# Mutating a minibinder against an Asgard pyridoxamine 5'-phosphate oxidase domain protein

The target is a pyridoxamine 5'-phosphate oxidase N-terminal domain-containing protein from the Asgard group.

Target sequence: MKCMKIEDVIDYFKTQPLMYLATIDGDKPKVRPMTLIYHKDTCWFVSIAGRKKIKELEANSFVEFAINPQDREDMSTIRGTGKTILIDDAEIRQDLANAIPWFDGYWESAEDPRFYLYKIDLEKISVQIPVKRDIHIFDLKTGDTEIKSE

Starting binder sequence: GNPLLREISAEEAKKEVEEFKEEAKKMTPEEKEDAIDYLDDVAMVNSAQGYPNMTALNKGIVAAAEA

All structures here are computational predictions, and every outcome is calculated from the modelled interface rather than measured.

## Trial 1: A43->V, V45->L, Q49->I

With binder mutations A43->V, V45->L and Q49->I, predicted affinity falls sharply. In the starting binder's second helix, A43 hydrogen-bonds through its backbone to target Y106, V45 rests against target L18, P33 and M34, and Q49 hydrogen-bonds to the backbone of target Q16. The variant cannot be placed reliably, so crowding by the larger side chains at 43 and 45 is only a possible explanation.

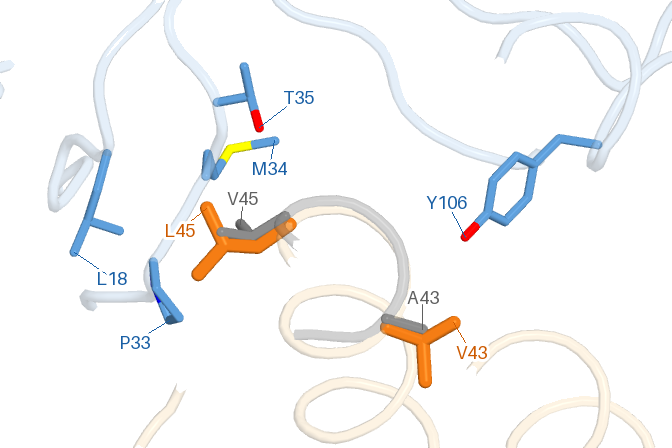
V45->L and A43->V near target L18, P33, M34 and Y106, with old side chains gray, new ones orange and target residues blue. In every panel, a dashed line is a polar contact in that particular model; the discussion ignores those that don't recur across predictions.

## Trial 2: D41->S, V45->H, K59->R

Together, D41->S, V45->H and K59->R are predicted to be harmful. Binder D41 forms a salt bridge with target K53 and lies against target R32 and M34, whereas serine offers only a hydrogen bond to that lysine. Binder H45 gains a hydrogen bond to target T35 but leaves target P33 and M34. Since binder R59 preserves the lysine's contacts, the other two mutations are likelier causes.

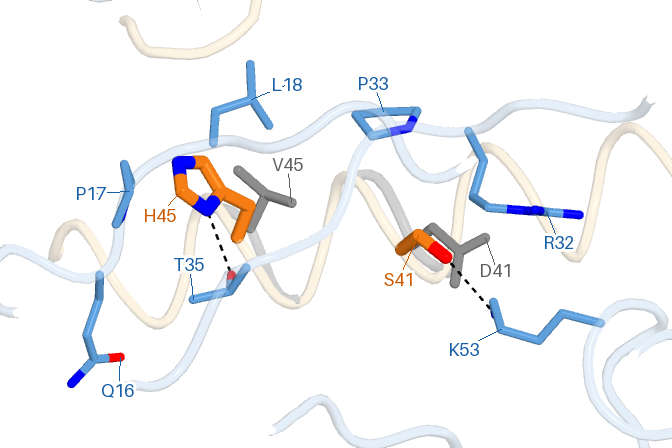
V45->H and D41->S beside target L18, P33, T35 and K53.

## Trial 3: M44->W

Predicted affinity falls with M44->W alone. Binder M44 nestles among target I48, W102, Y106 and W107. Tryptophan keeps these neighbours and also reaches target V46 and S47, but the binder's own S47 loses its hydrogen bond and packing with target Y106. A rigid indole may fit this aromatic cluster less easily than flexible methionine, despite touching more of the target.

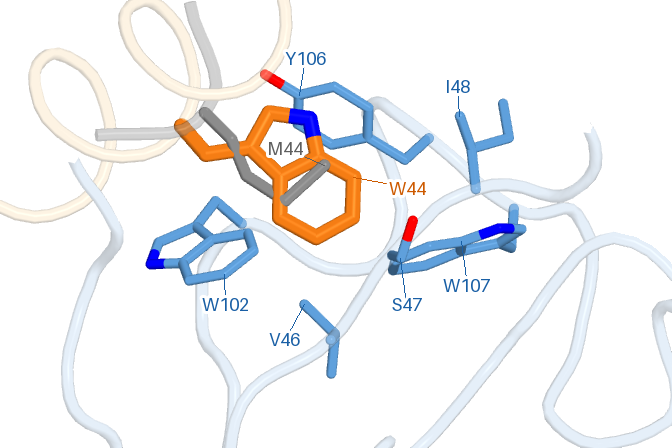
M44->W among target I48, W102, Y106 and W107.

## Trial 4: E33->D, I36->E, K59->F

The combination E33->D, I36->E and K59->F is predicted to be harmful. Binder D33 gains a salt bridge with target K52, while binder E36 finds no stable partner. In the third helix, binder K59 hydrogen-bonds to the backbone of target G105 and leans on target Y106. Phenylalanine, whose side chain has no donor, does neither, and this may outweigh the new charge pair.

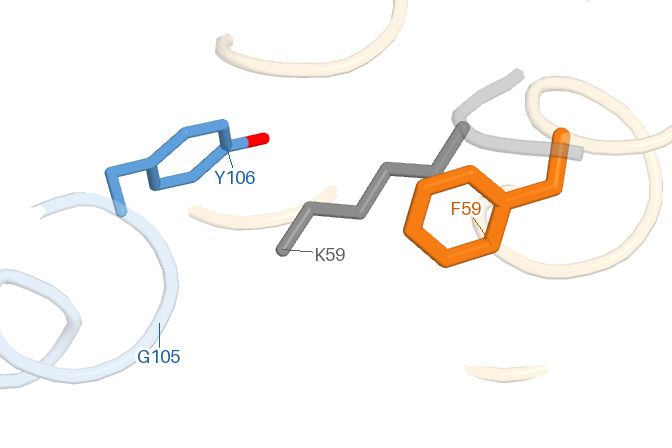
K59->F near target G105 and Y106.

## Trial 5: Y38->W, S47->V, K59->H

Predicted affinity holds about level with Y38->W, S47->V and K59->H. Binder W38 extends the tyrosine's contact with target P33 to target R32. Binder V47 stays against target W102 and binder H59 still hydrogen-bonds to target G105, but both leave target Y106, as do the backbone hydrogen bonds of binder A43 and M44. Gains and losses may cancel, and the starting binder remains the best design so far.

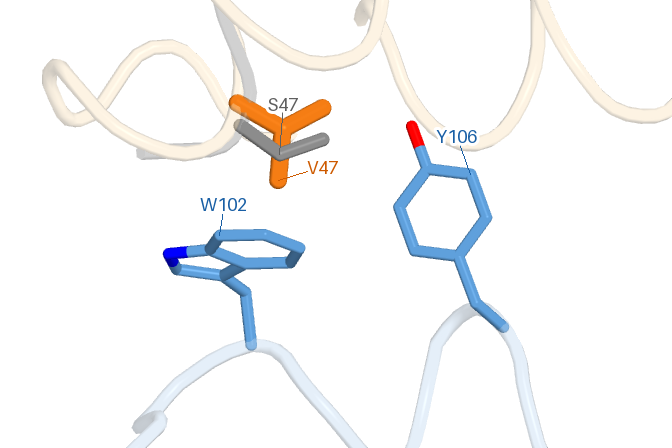
S47->V beside target W102 and Y106.

## Trial 6: D41->L

By itself, D41->L is predicted to be very harmful, and no dependable binding arrangement emerges. Leucine branches much as aspartate does, but cannot form its salt bridge with target K53. With target R32 also close by, this site probably needs a negative charge more than a hydrophobic surface.

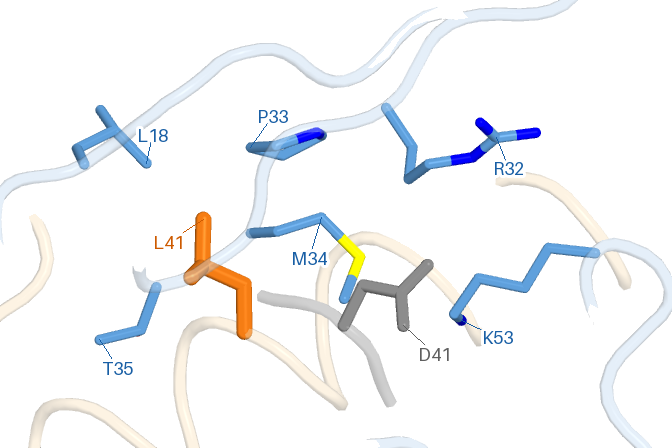
D41->L near target R32, M34 and K53.

## Trial 7: S47->V

When S47->V is made alone, predicted affinity rises. Valine gives up the serine's contacts with target Y106, and binder A43 loses its hydrogen bond to that tyrosine. A nonpolar side chain may suit the neighbouring ring of target W102, and binder L4 also gains contact with target L18, although the contacts do not settle the cause. This variant becomes the best design so far.

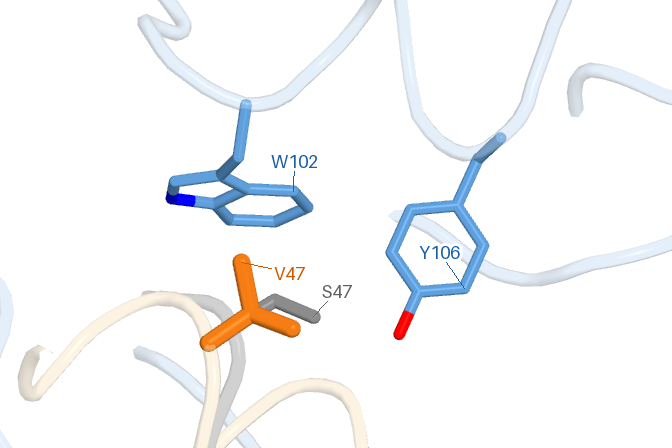
S47->V with target W102 and Y106.

## Trial 8: D40->Y, V45->I, V47->S

Applying D40->Y, V45->I and the reversion V47->S makes predicted affinity fall. Binder Y40 trades a salt bridge with target R51 for packing against target I48 and R51, and binder S47 recovers its hydrogen bond to target Y106. Binder I45 keeps the valine's partners, but binder L4 leaves target L18 and Y20, and binder D41 leaves target M34. No single mutation can be blamed.

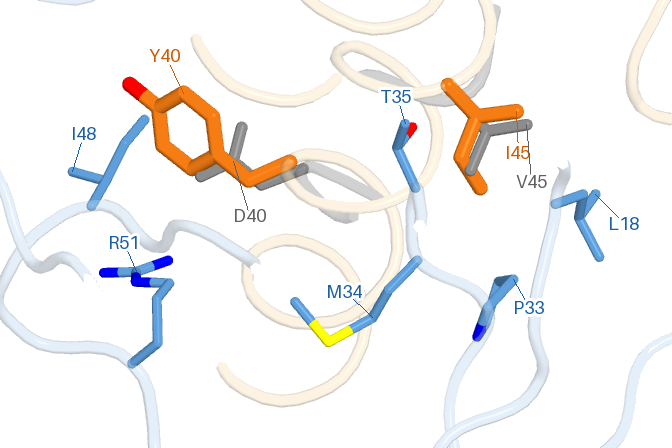
V45->I and D40->Y with target L18, P33, M34, I48 and R51.

## Trial 9: L5->F, D40->Y, V47->S

As a group, L5->F, D40->Y and V47->S are predicted to be helpful, and all three are carried forward. In the binder's N-terminal loop, F5 covers target L18 and P33, where leucine touches target L18 and Q70. An aromatic ring plausibly suits this nonpolar patch. Binder Y40 again meets target I48 and R51, binder D37 takes over the salt bridge to that arginine, and binder S47 regains target Y106.

Compared with trial 8, this design has F5 and retains V45. Either difference, or both, could account for the opposite outcome.

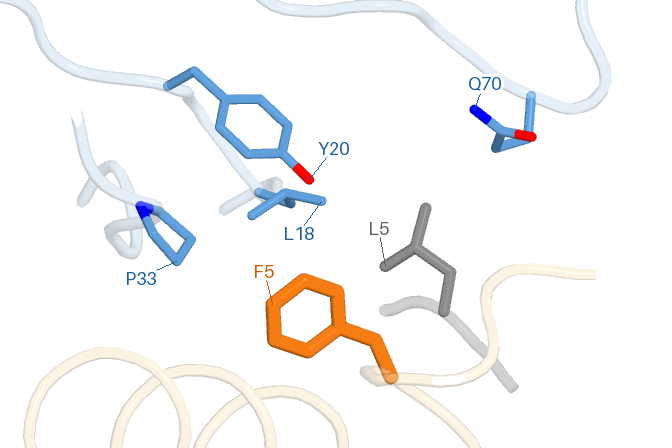
L5->F beside target L18, Y20, P33 and Q70.

## Trial 10: D41->M

With D41->M, predicted affinity falls steeply, and the binder's placement becomes uncertain. Methionine is more flexible than leucine but equally unable to pair with the charge of target K53. The similar outcome strengthens the inference that the carboxylate matters here.

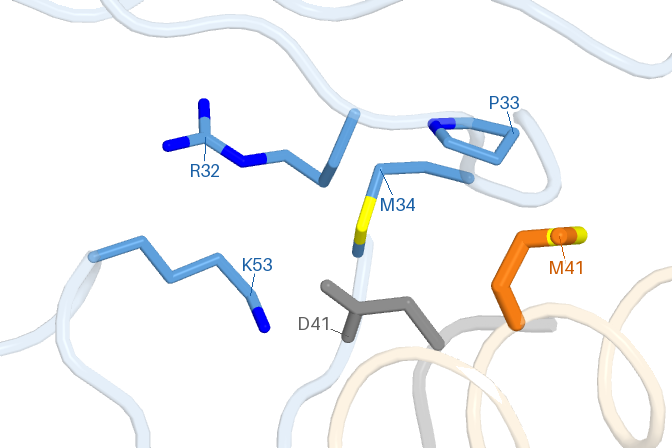
D41->M near target R32, P33, M34 and K53.

## Trial 11: A24->V, E33->Q, I61->M

Predicted affinity rises with A24->V, E33->Q and I61->M, which all join the best design so far. The contacts explain little. Binder positions 24 and 61, in the first and third helices, have no lasting target contact before or after, and binder Q33 only grazes target G50, R51 and K52. An effect on the binder's own fold is possible.

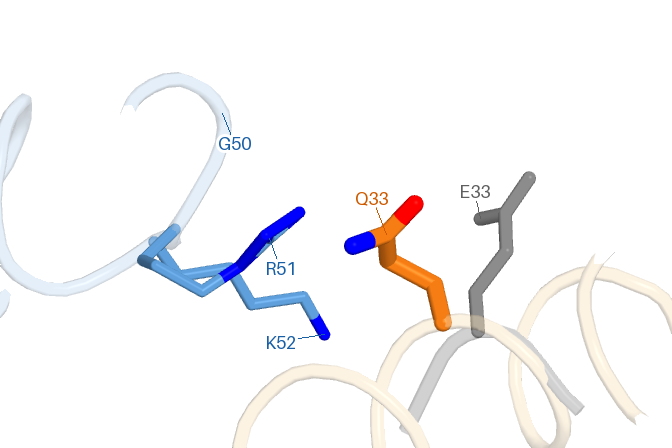
E33->Q near target G50, R51 and K52.

## Trial 12: Y40->F, S47->R, K59->R

Introducing Y40->F, S47->R and K59->R is predicted to be harmful. Without its hydroxyl, binder residue 40 retains target R51 but loses target I48. Binder R47 lies against target W102 and Y106 without the serine's hydrogen bond, and binder R59 merely brushes target G105. Several small losses may add up, even though two of the mutations look conservative.

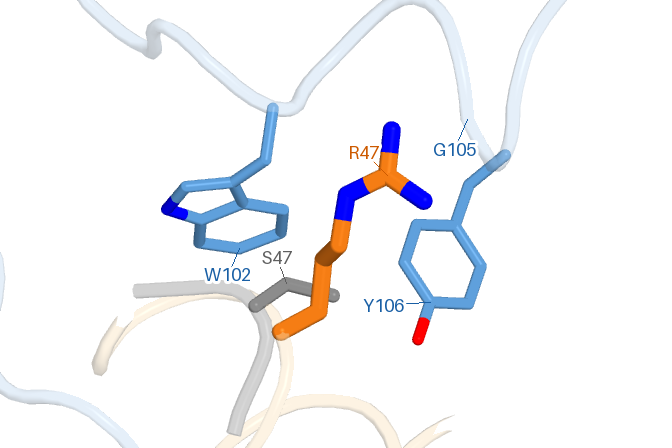
S47->R beside target W102, G105 and Y106.

## Trial 13: N2->Y, D34->R, V45->I

After N2->Y, D34->R and V45->I, predicted affinity falls. In the binder's loop, Y2 gains contact with target L18 and Q70 and a hydrogen bond to the backbone of target N68. However, reversing the charge of binder D34 removes its salt bridge with target K52, a plausible cost. Binder I45 again keeps the same neighbours, though its extra bulk could contribute.

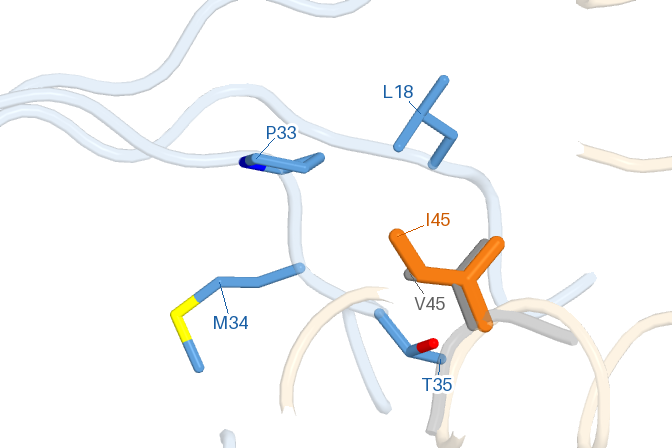
V45->I among target L18, P33, M34 and T35.

## Trial 14: V45->K

The single mutation V45->K is predicted to be severely harmful, and it yields no trustworthy model of the complex. Binder V45 occupies the nonpolar patch of target L18, P33 and M34. A long, charged lysine would probably have to shed water there without finding a compensating partner.

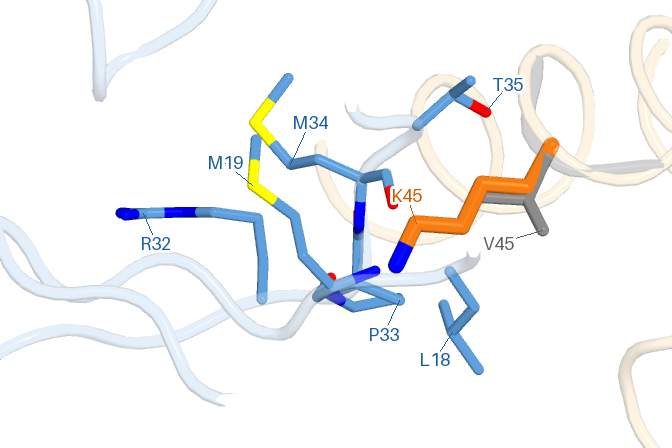
V45->K, overlaid on the earlier design's pose, near target L18, P33 and M34.

## Trial 15: D34->W, Y38->I, S47->M

Predicted affinity falls a long way with D34->W, Y38->I and S47->M. Binder position 34 loses its salt bridge with target K52, and position 38 no longer reaches target P33. Binder M47 touches target W102, G105 and Y106 but lacks the serine's hydrogen bond. Binder D37 picks up a salt bridge with target K52, apparently too little to offset losses spread along the helix.

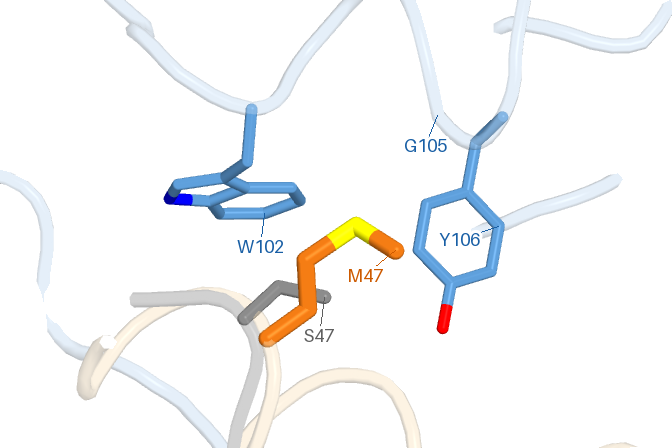
S47->M with target W102, G105 and Y106.

## Trial 16: D41->V, M44->F, K59->Q

Combining D41->V, M44->F and K59->Q is predicted to be strongly harmful. The complex is too uncertain to reveal new contacts. Removing the charge that pairs with target K53 could be enough, judging from trials 6 and 10, but a rigid ring beside target W102 and a shorter side chain near target G105 may also matter.

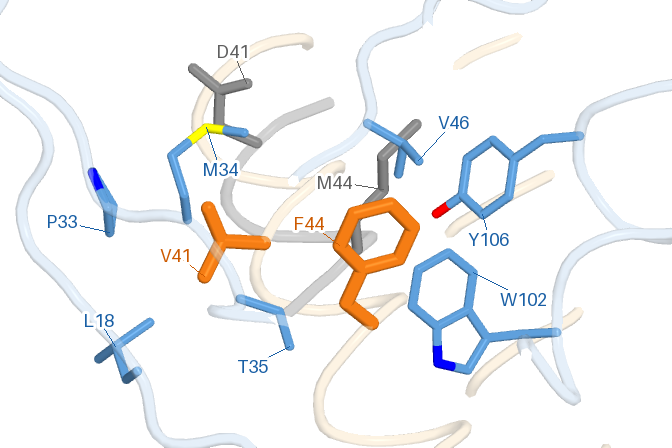
M44->F and D41->V near target P33, M34, W102 and Y106.

## Trial 17: S47->T

With S47->T, predicted affinity falls. Threonine preserves the packing against target W102 and Y106 and the hydrogen bond to the latter, but binder A43 no longer rests against that tyrosine. Branching alone is an unlikely cause, since similarly shaped valine is predicted to be helpful in trial 7. Perhaps fitting a methyl group while holding the hydrogen bond is awkward, or the intervening mutations alter the preference.

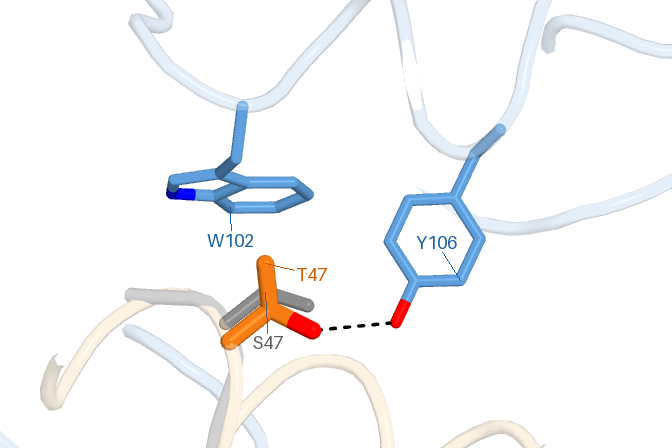
S47->T beside target W102 and Y106.

## Trial 18: D37->E, D41->W, A43->L

The mutations D37->E, D41->W and A43->L are predicted to be very harmful, leaving no reliable placement. In the best design so far, binder D37 engages target R51 and the backbone of target K52, binder D41 pairs with target K53, and binder A43 sits against target Y106. Enlarging all three may crowd the interface, and the charge at 41 is lost again.

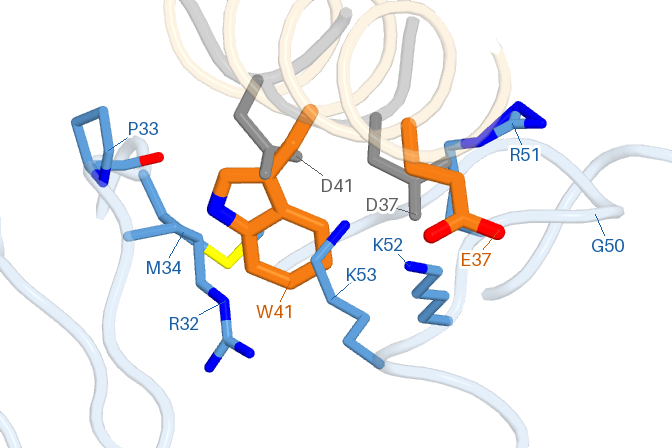
D41->W and D37->E, overlaid on the earlier design's pose, near target R32, R51, K52 and K53.

## The final design

The best design overall comes from trial 11. It differs from the start by L5->F, A24->V, E33->Q, D40->Y and I61->M, with much higher predicted affinity and a confidently modelled interface.

Final binder sequence: GNPLFREISAEEAKKEVEEFKEEVKKMTPEEKQDAIDYLYDVAMVNSAQGYPNMTALNKGMVAAAEA

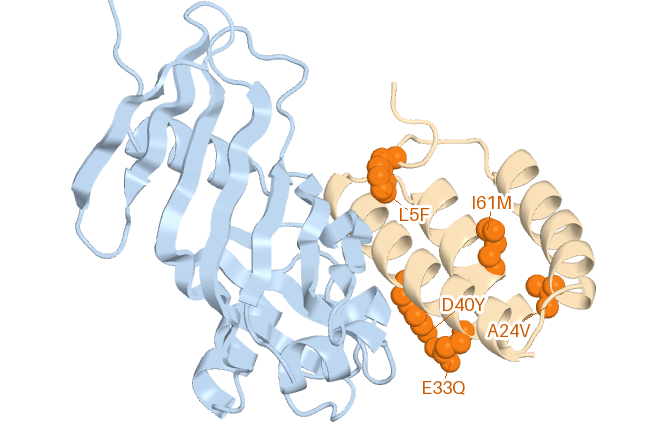
The whole final complex, with the target pale blue, the binder pale orange and side chains that differ from the start as orange spheres.

## What this target wants from a binder

The predictions favor a helix that presents acidic side chains to the target's basic stretch: binder D34 to target K52, binder D37 to target R51 and especially binder D41 to target K53. Further along, they favor compact, nonpolar V45 against target L18, P33 and M34, and flexible M44 among target W102, Y106 and W107, flanked by the binder's small A43 and A48. Binder position 47 suits serine or, in the starting background, valine.

Around this core, the favored design places aromatic F5 and Y38 on target P33, aromatic Y40 on target I48 and R51, and the hydrogen-bond donor K59 at target G105. Support for these binder residues, and for D34 and D37, comes from contacts and combined mutations, so it is less direct.

The predictions argue most strongly against a hydrophobic residue at binder position 41 or lysine at 45, and also against tryptophan at 44 or threonine at 47. They favor preserving the charge pairs and the snug nonpolar core over enlarging core side chains to reach more of the target.